Designing a minibinder for a Prevotella RelE/ParE family toxin

The target is a type II toxin-antitoxin system RelE/ParE family toxin from Prevotella.

Target sequence: MARLIEFSRRSTGQLQKILTFYDERNGSDNYSRHFLKCLLEDVHRIAQTPTASSPSTRSDVRFFYLMGFTIIFRYNSKRVIVLSIRSSARKPLKIYQIK

Starting binder sequence: SKAEQAVRLFELALDIFEELGLDSQKYPLEQFEKYAKDRLIENARRNGTPDEKLEKRYRELEKRARKVMSQ

Co-folded model of the target and the binder:
């Protein structure tokens, strides 16, 4: 039972900025295309495969790394919602989630 | 502009959906389409006139998206 995939308005805006940054820096869309493809594939895999999270009906916030970015998402039994896409900077975002 | 960026995101997502045959029922293609439309409306309001070239490109993408979603 695969979950539906959503991007918040905030994460969609962040994604637009990232793709524009790559296109302007590289003078082509090859890298931005690769980034978006990998992102959609990763989120699709997460939506199909339950993580080792609480089976409760409440949403949970998780993250993963992709190409120097941290992708923050929440999920429940029906949906995976990408909340934010941020530069990873150098810190593992896991430390903030574990607190 | 934000409208150009949003139409670009929609176009790129659509290219990927077509390339990989992704399930449009489970992916946010419609969401990127709606986001681009909203940005075009906002851009036209802010500038007092629509960007006709960008709107034409959006309508072409919308037509492609309907074809993908009907598969």
């Amino acid at each position: 039972m695969a979950r539906l995939i959503e991007f918040s308005r905030r994460s969609t805006g962040q994604l637009q900025k990232i793709l524009t940054f790559y296109d302007e820096r590289n003078g082509s869309d090859n890298y931005s295309r690769h980034f978006l493809k990998c992102l959609l594939e990763d989120v699709h895999r997460i939506a199909q495969t339950p993580t080792a999270s609480s089976p409760s009906t409440r949403s949970d916030v998780r993250f993963f790394y992709l190409m120097g970015f941290t992708i923050i998402f929440r999920y429940n039994s029906k949906r995976v919602i990408v909340l934010s896409i941020r530069s990873s900077a150098r810190k593992p975002l896991k430390i903030y989630q574990i607190k | 502009s934000k409208a150009e960026q949003a139409v670009r995101l929609f176009e790129l997502a659509l290219d990927i959906f077509e390339e990989l045959g992704l399930d449009s029922q489970k992916y946010p293609l419609e969401q990127f389409e709606k986001y681009a439309k909203d940005r075009l409306i906002e851009n036209a309001r802010r500038n007092g006139t629509p960007d006709e070239k960008l709107e034409k490109r959006y309508r072409e993408l919308e037509k492609r998206a309907r074809k993908v979603m009907s598969q």

All structures and binding changes here are computer predictions, not measurements.

The first variant swaps R to S at binder position 8 and F to L at position 32. R8, on helix 1, forms salt bridges with target D23 and D29, while F32, on helix 2, rests against target F7, T12 and L15. Predicted binding goes down, so the starting design stays. S8 has no steady partner and L32 only grazes target T12. New contacts from binder F17 and Q25 apparently cannot make up for the lost charge pairing, the lost ring, or both.

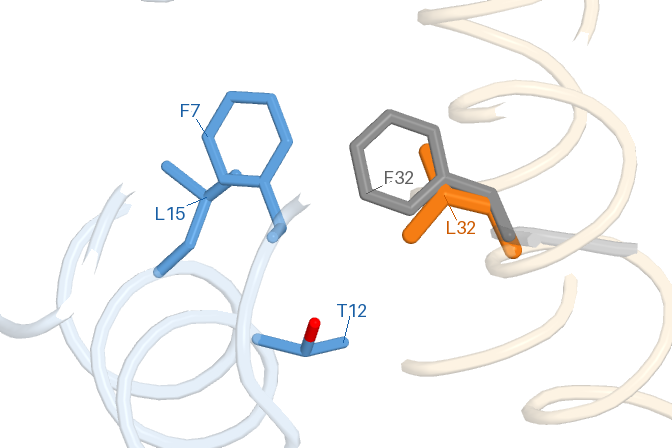
F to L at position 32 with target F7, T12 and L15, showing the old side chain in gray, the new one in orange and target residues in blue. Only one of the repeated predictions is pictured each time, with dashes for its possible hydrogen bonds; the text goes by what most predictions agree on, which may be fewer bonds.

Next come D to E at position 15 and F to Y at position 32. Binder D15 pairs with target R33, and F32 is the ring beside target F7. The swaps leave an about equally good binder in the prediction, and neither is kept. E15 holds the salt bridge but sits near the like-charged target D29. Y32 still meets target F7 and T12, suggesting that either aromatic ring can serve here.

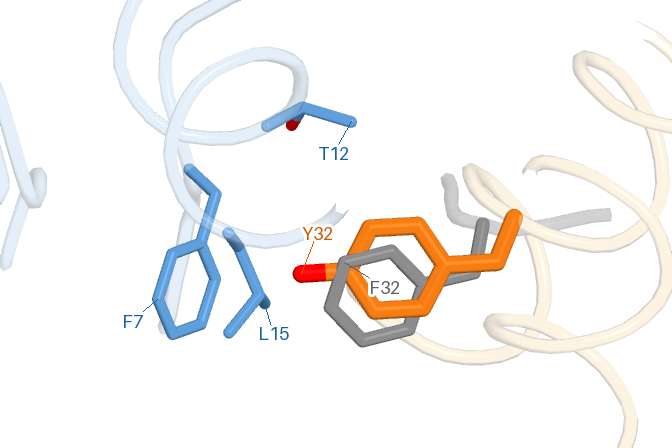
F to Y at position 32, with target F7, T12 and L15.

Another variant swaps I to M at position 16 and R to N at position 39. Binder I16 lies against target L36, K37 and L40, and R39 sits near the similarly positive target R9. Predicted affinity holds level, and the starting design stays. M16 covers the same patch and adds target R33, while N39 makes no lasting contact. Removing the like-charge pairing brings no evident benefit in this combination.

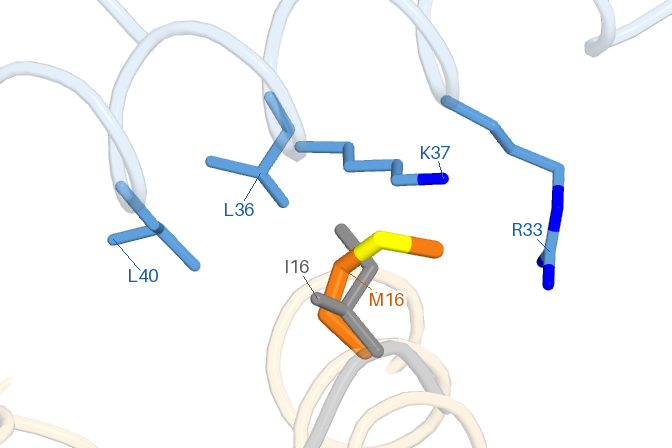
I to M at position 16, with target R33, L36, K37 and L40.

On helix 1, L to G at position 9 is paired with E to W at position 19. Binder L9 touches target L15, and E19 forms a salt bridge with target K37. Modeling suggests a large loss of affinity, and the pair is dropped. The binder cannot be placed reliably, so its new contacts are unknown. Glycine removes a hydrophobic side chain and tends to loosen helices, while tryptophan removes a charge, and either could matter.

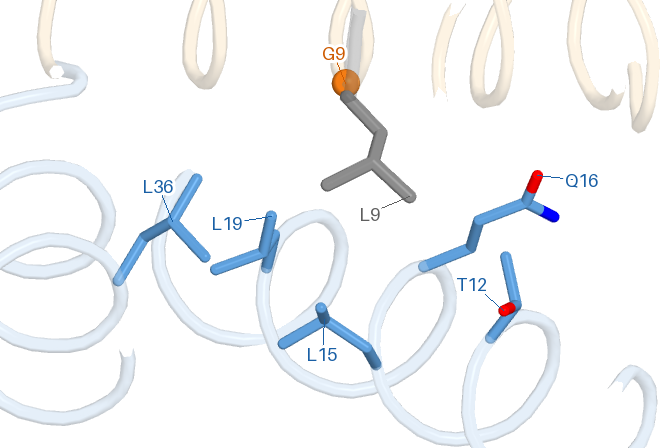
L to G at position 9, laid onto the earlier design's pose, with target T12, L15, Q16, L19 and L36.

The next swaps are L to W at position 9 and K to W at position 26. Binder L9 leans on target L15, whereas K26, on helix 2, has no regular partner. Computed binding falls steeply. W9 reaches target Q16, L19 and T20 and hydrogen-bonds to D23, while W26 stays unengaged. The binder shifts, separating its Q5 from target Q16 and T20 and its F32 from target F7. The bulky ring at position 9 may make its contacts at the expense of the overall fit.

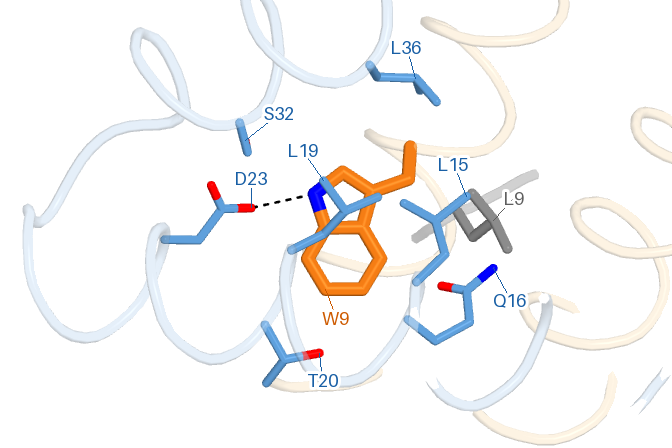
L to W at position 9, with target residues including L15, Q16, L19, T20 and D23.

Q to L at position 5 then accompanies L to V at position 9. Binder Q5 lies along target Q16 and T20, a helical turn from where L9 meets target L15. This leaves a much weaker predicted binder, with no trustworthy pose to inspect. Losing a polar group at position 5 could hurt, as could valine's shorter, differently branched shape.

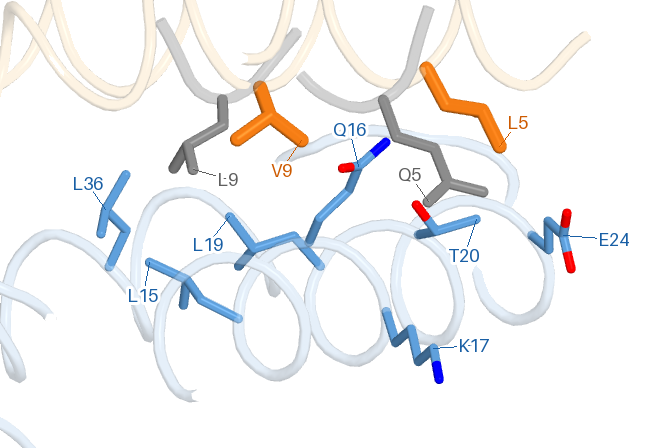
L to V at position 9 and Q to L at position 5, with target residues including L15, Q16, L19 and T20.

Another pairing is K to V at position 2 and L to A at position 9. Binder K2 only brushes target Q16, while L9 sits against target L15. Expected affinity is greatly diminished relative to the starting design, and the binder's placement is uncertain. Alanine favors helices, so a missing leucine side chain seems a likelier cause than a loosened helix at position 9, though the other swap may contribute.

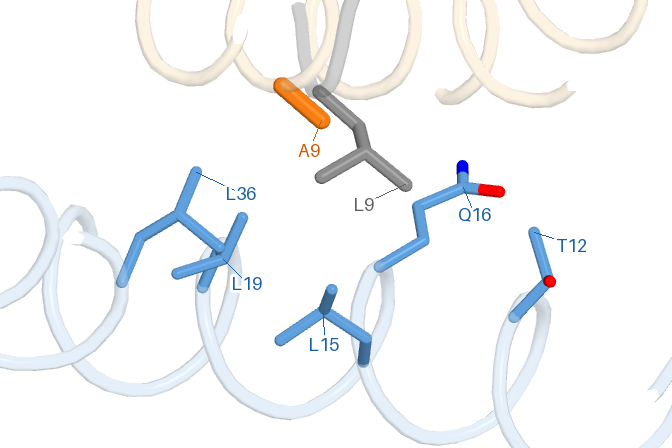
L to A at position 9, with target T12, L15, Q16, L19 and L36.

Now the swaps are L to I at position 9 and A to G at position 13. Binder L9 contacts target L15, and A13 lightly touches target L36. The modeled binder loses a great deal of affinity, so the starting design remains the best design so far. I9 meets target Q16 and L19 instead of L15, and G13 still skims target L36. Binder L20 loses target K37, and binder F32 loses target F7. Leucine's exact shape may matter, or glycine may destabilize helix 1.

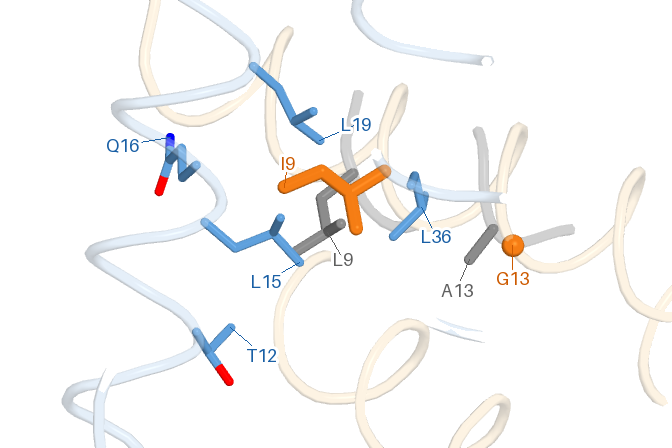
L to I at position 9 and A to G at position 13, with target T12, L15, Q16, L19 and L36.

The following variant swaps L to F at position 22 and Y to H at position 35. Binder L22, in the loop, has no steady contact, while Y35, on helix 2, rests on target T12 and Q16. Predicted binding goes up, and both swaps are carried forward. H35 keeps target T12 and hydrogen-bonds to Q16, F22 just reaches target H44, and binder L9 gains packing against target L19. The smaller polar ring may suit its polar neighbors, but the two swaps' effects cannot be separated.

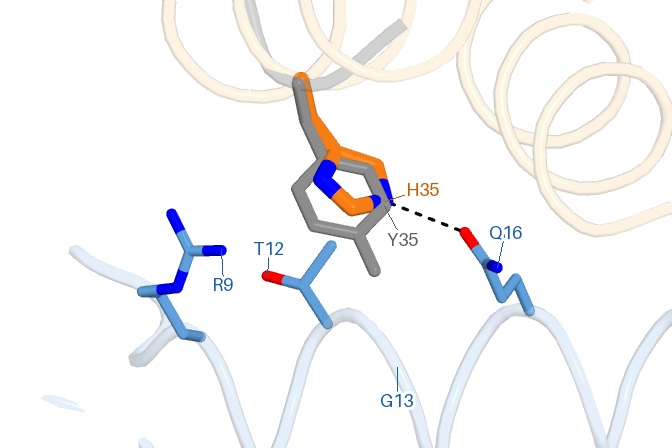
Y to H at position 35, with target R9, T12, G13 and Q16.

On this new base come L to S at position 9 and P to G at position 28. Binder L9 now nestles among target L15, Q16, L19 and L36, and P28, on helix 2, lies on the target's strand residues I5 and F7. The result is predicted to be a far weaker binder and is set aside. S9 only skims target Q16 and L19. G28 makes a backbone hydrogen bond with target I5 and binder L12 gains packing, but these probably cannot replace the leucine and proline contacts.

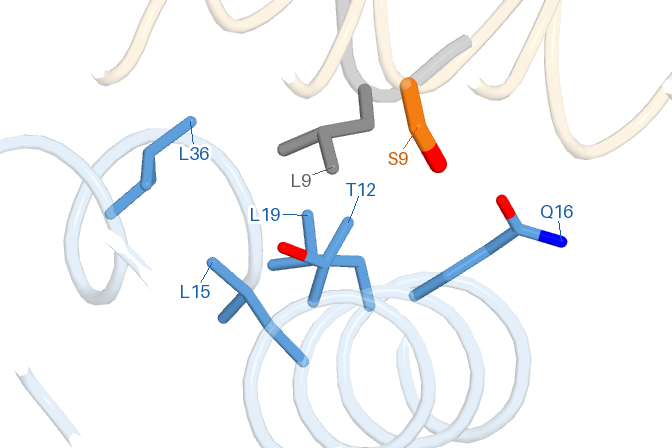
L to S at position 9, with target T12, L15, Q16, L19 and L36.

Next are I to A at position 16 and Q to V at position 25. Binder I16 touches target L36, K37 and L40, while Q25, on helix 2, has no consistent partner. Computed affinity improves over the best design so far, and both swaps are kept. A16 hardly reaches target L40, but V25 now packs against it. Binder S24 also meets target I5 and hydrogen-bonds to target H44. One reading is that helix 2 takes over this hydrophobic patch as helix 1 makes room.

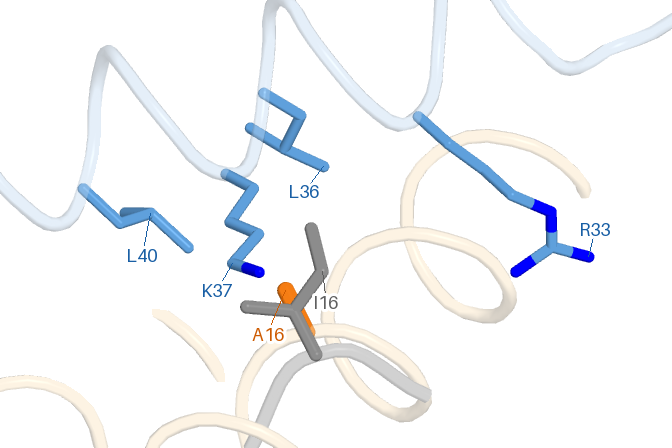
I to A at position 16, with target R33, L36, K37 and L40.

A single swap follows, H to S at position 35, where histidine touches target T12 and hydrogen-bonds to target Q16. Modeling suggests that the binder retains about the same affinity, and H35 stays. S35 keeps the hydrogen bond without the packing, while binder Q5 gains target K17 and binder L9 regains target L36. A ring therefore seems optional here.

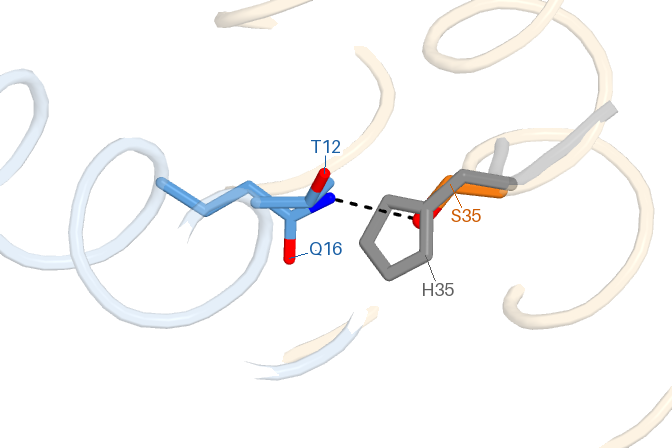
H to S at position 35, with target T12 and Q16.

The next variant swaps L to D at position 9 and L to Q at position 20. Binder L9 contacts target L15, Q16 and L19, and L20 lies along target K37 and E41. Predicted binding drops sharply, and no dependable pose emerges. Burying a charge beside target leucines is likely costly, though the polar swap at position 20 could add to the loss.

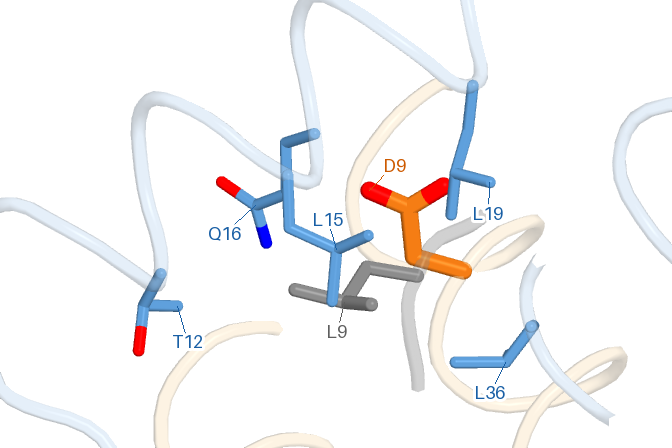
L to D at position 9, with target T12, L15, Q16, L19 and L36.

Q to N at position 5 comes with S to W at position 24. Binder Q5 touches target Q16 and T20, hydrogen-bonding to the former, and S24 touches target I5 and hydrogen-bonds to target H44. The pair leaves a weaker binder in the prediction and is dropped. N5 hydrogen-bonds to target T20 instead, and W24 keeps serine's contacts while adding packing against target L40 and H44. Binder L9, however, loses target L19, so the swaps may disturb a more valuable part of the fit.

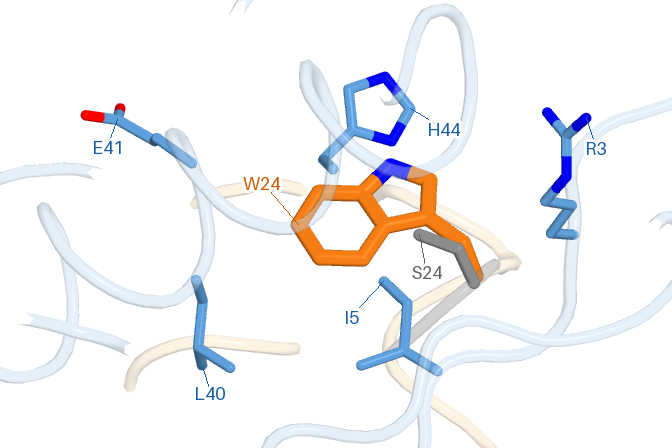
S to W at position 24, with target R3, I5, L40, E41 and H44.

Then come L to Q at position 9 and D to N at position 15. Binder L9 sits among target L15, Q16 and L19, and D15 pairs with target R33. Expected affinity falls far below that of the best design so far, and the pose is too uncertain to read. Plausibly glutamine fills leucine's site poorly, and neutral asparagine cannot form the salt bridge.

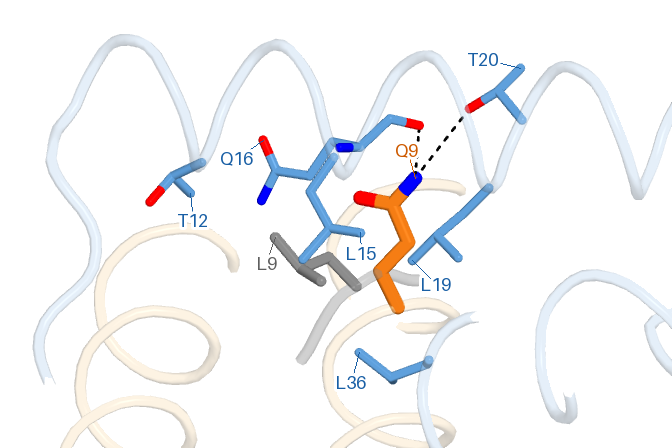
L to Q at position 9, with target T12, L15, Q16, L19, T20 and L36.

Another single swap is K to R at position 2, where lysine makes glancing contact with target Q16. The modeled binder keeps roughly its affinity, and K2 stays. R2 touches the same residue just as lightly, as might be expected when charge is preserved at the edge of an interface.

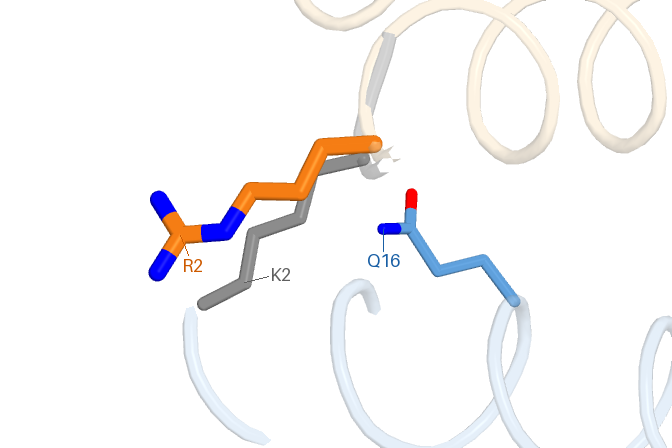
K to R at position 2, with target Q16.

Further along helix 1, a variant swaps L to Y at position 12, where leucine rests on target L19 and R33. Predicted binding rises, and the swap is kept. Y12 holds those contacts, extends to target D23 and D29, and hydrogen-bonds to D23. Binder R8 gives up target D29, leaves the like-charged target R33 and hydrogen-bonds to target T20, while binder E11 gains a salt bridge with that same arginine. This gain belongs to one swap, probably because tyrosine offers both a ring for packing and a hydroxyl for the acidic patch.

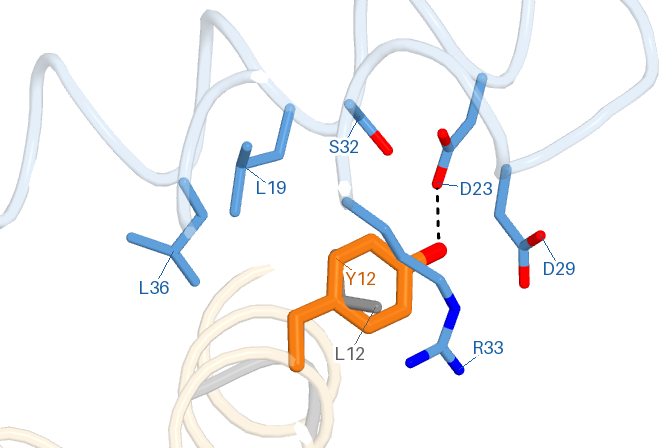
L to Y at position 12, with target L19, D23, D29, S32, R33 and L36.

That variant is the best overall, with a confidently modeled interface and far better predicted binding than the start. It carries L to Y at position 12, I to A at position 16, L to F at position 22, Q to V at position 25 and Y to H at position 35.

Final binder sequence: SKAEQAVRLFEYALDAFEELGFDSVKYPLEQFEKHAKDRLIENARRNGTPDEKLEKRYRELEKRARKVMSQ

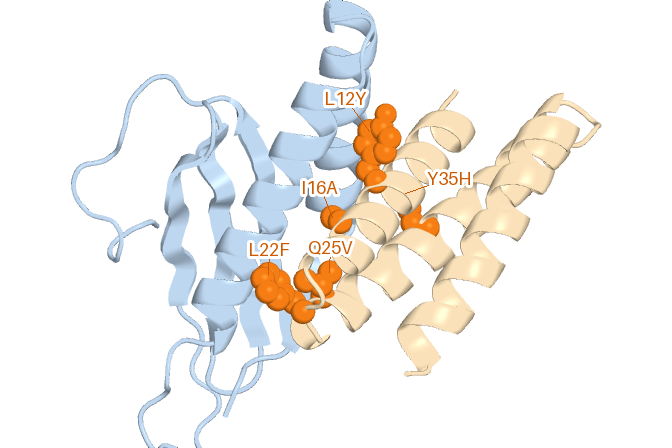
The whole final complex, with the target in pale blue, the binder in pale orange and side chains that differ from the start as orange spheres.

Above all, the predictions favor leucine at binder position 9, against target L15, Q16 and L19. Every variant replacing it fares far worse, even with isoleucine. Each also carries a second swap, but the consistent pattern points to a site that selects for both shape and hydrophobicity. Nearby, the predictions favor tyrosine at position 12. The best design surrounds these with polar partners: binder Q5 hydrogen-bonds to target Q16, binder R8 pairs with target D23, binder E11 and D15 with target R33, and binder E19 with target K37.

Along helix 2, the predictions favor valine at position 25, facing target L40, together with a small alanine at position 16 on helix 1. Binder P28 and Q31 lie along the target's strand, and an aromatic ring at position 32 appears to suit target F7 and T12. Histidine or serine at position 35 can hydrogen-bond to target Q16, and the binder's loop residue F22 rests on target E41 and H44. The predictions discourage replacing binder L9, trimming positions 8 and 32 together, and combining a shorter side chain at position 5 with a bulky one at 24. Extra contacts seem to help only when the rest of the binder still fits.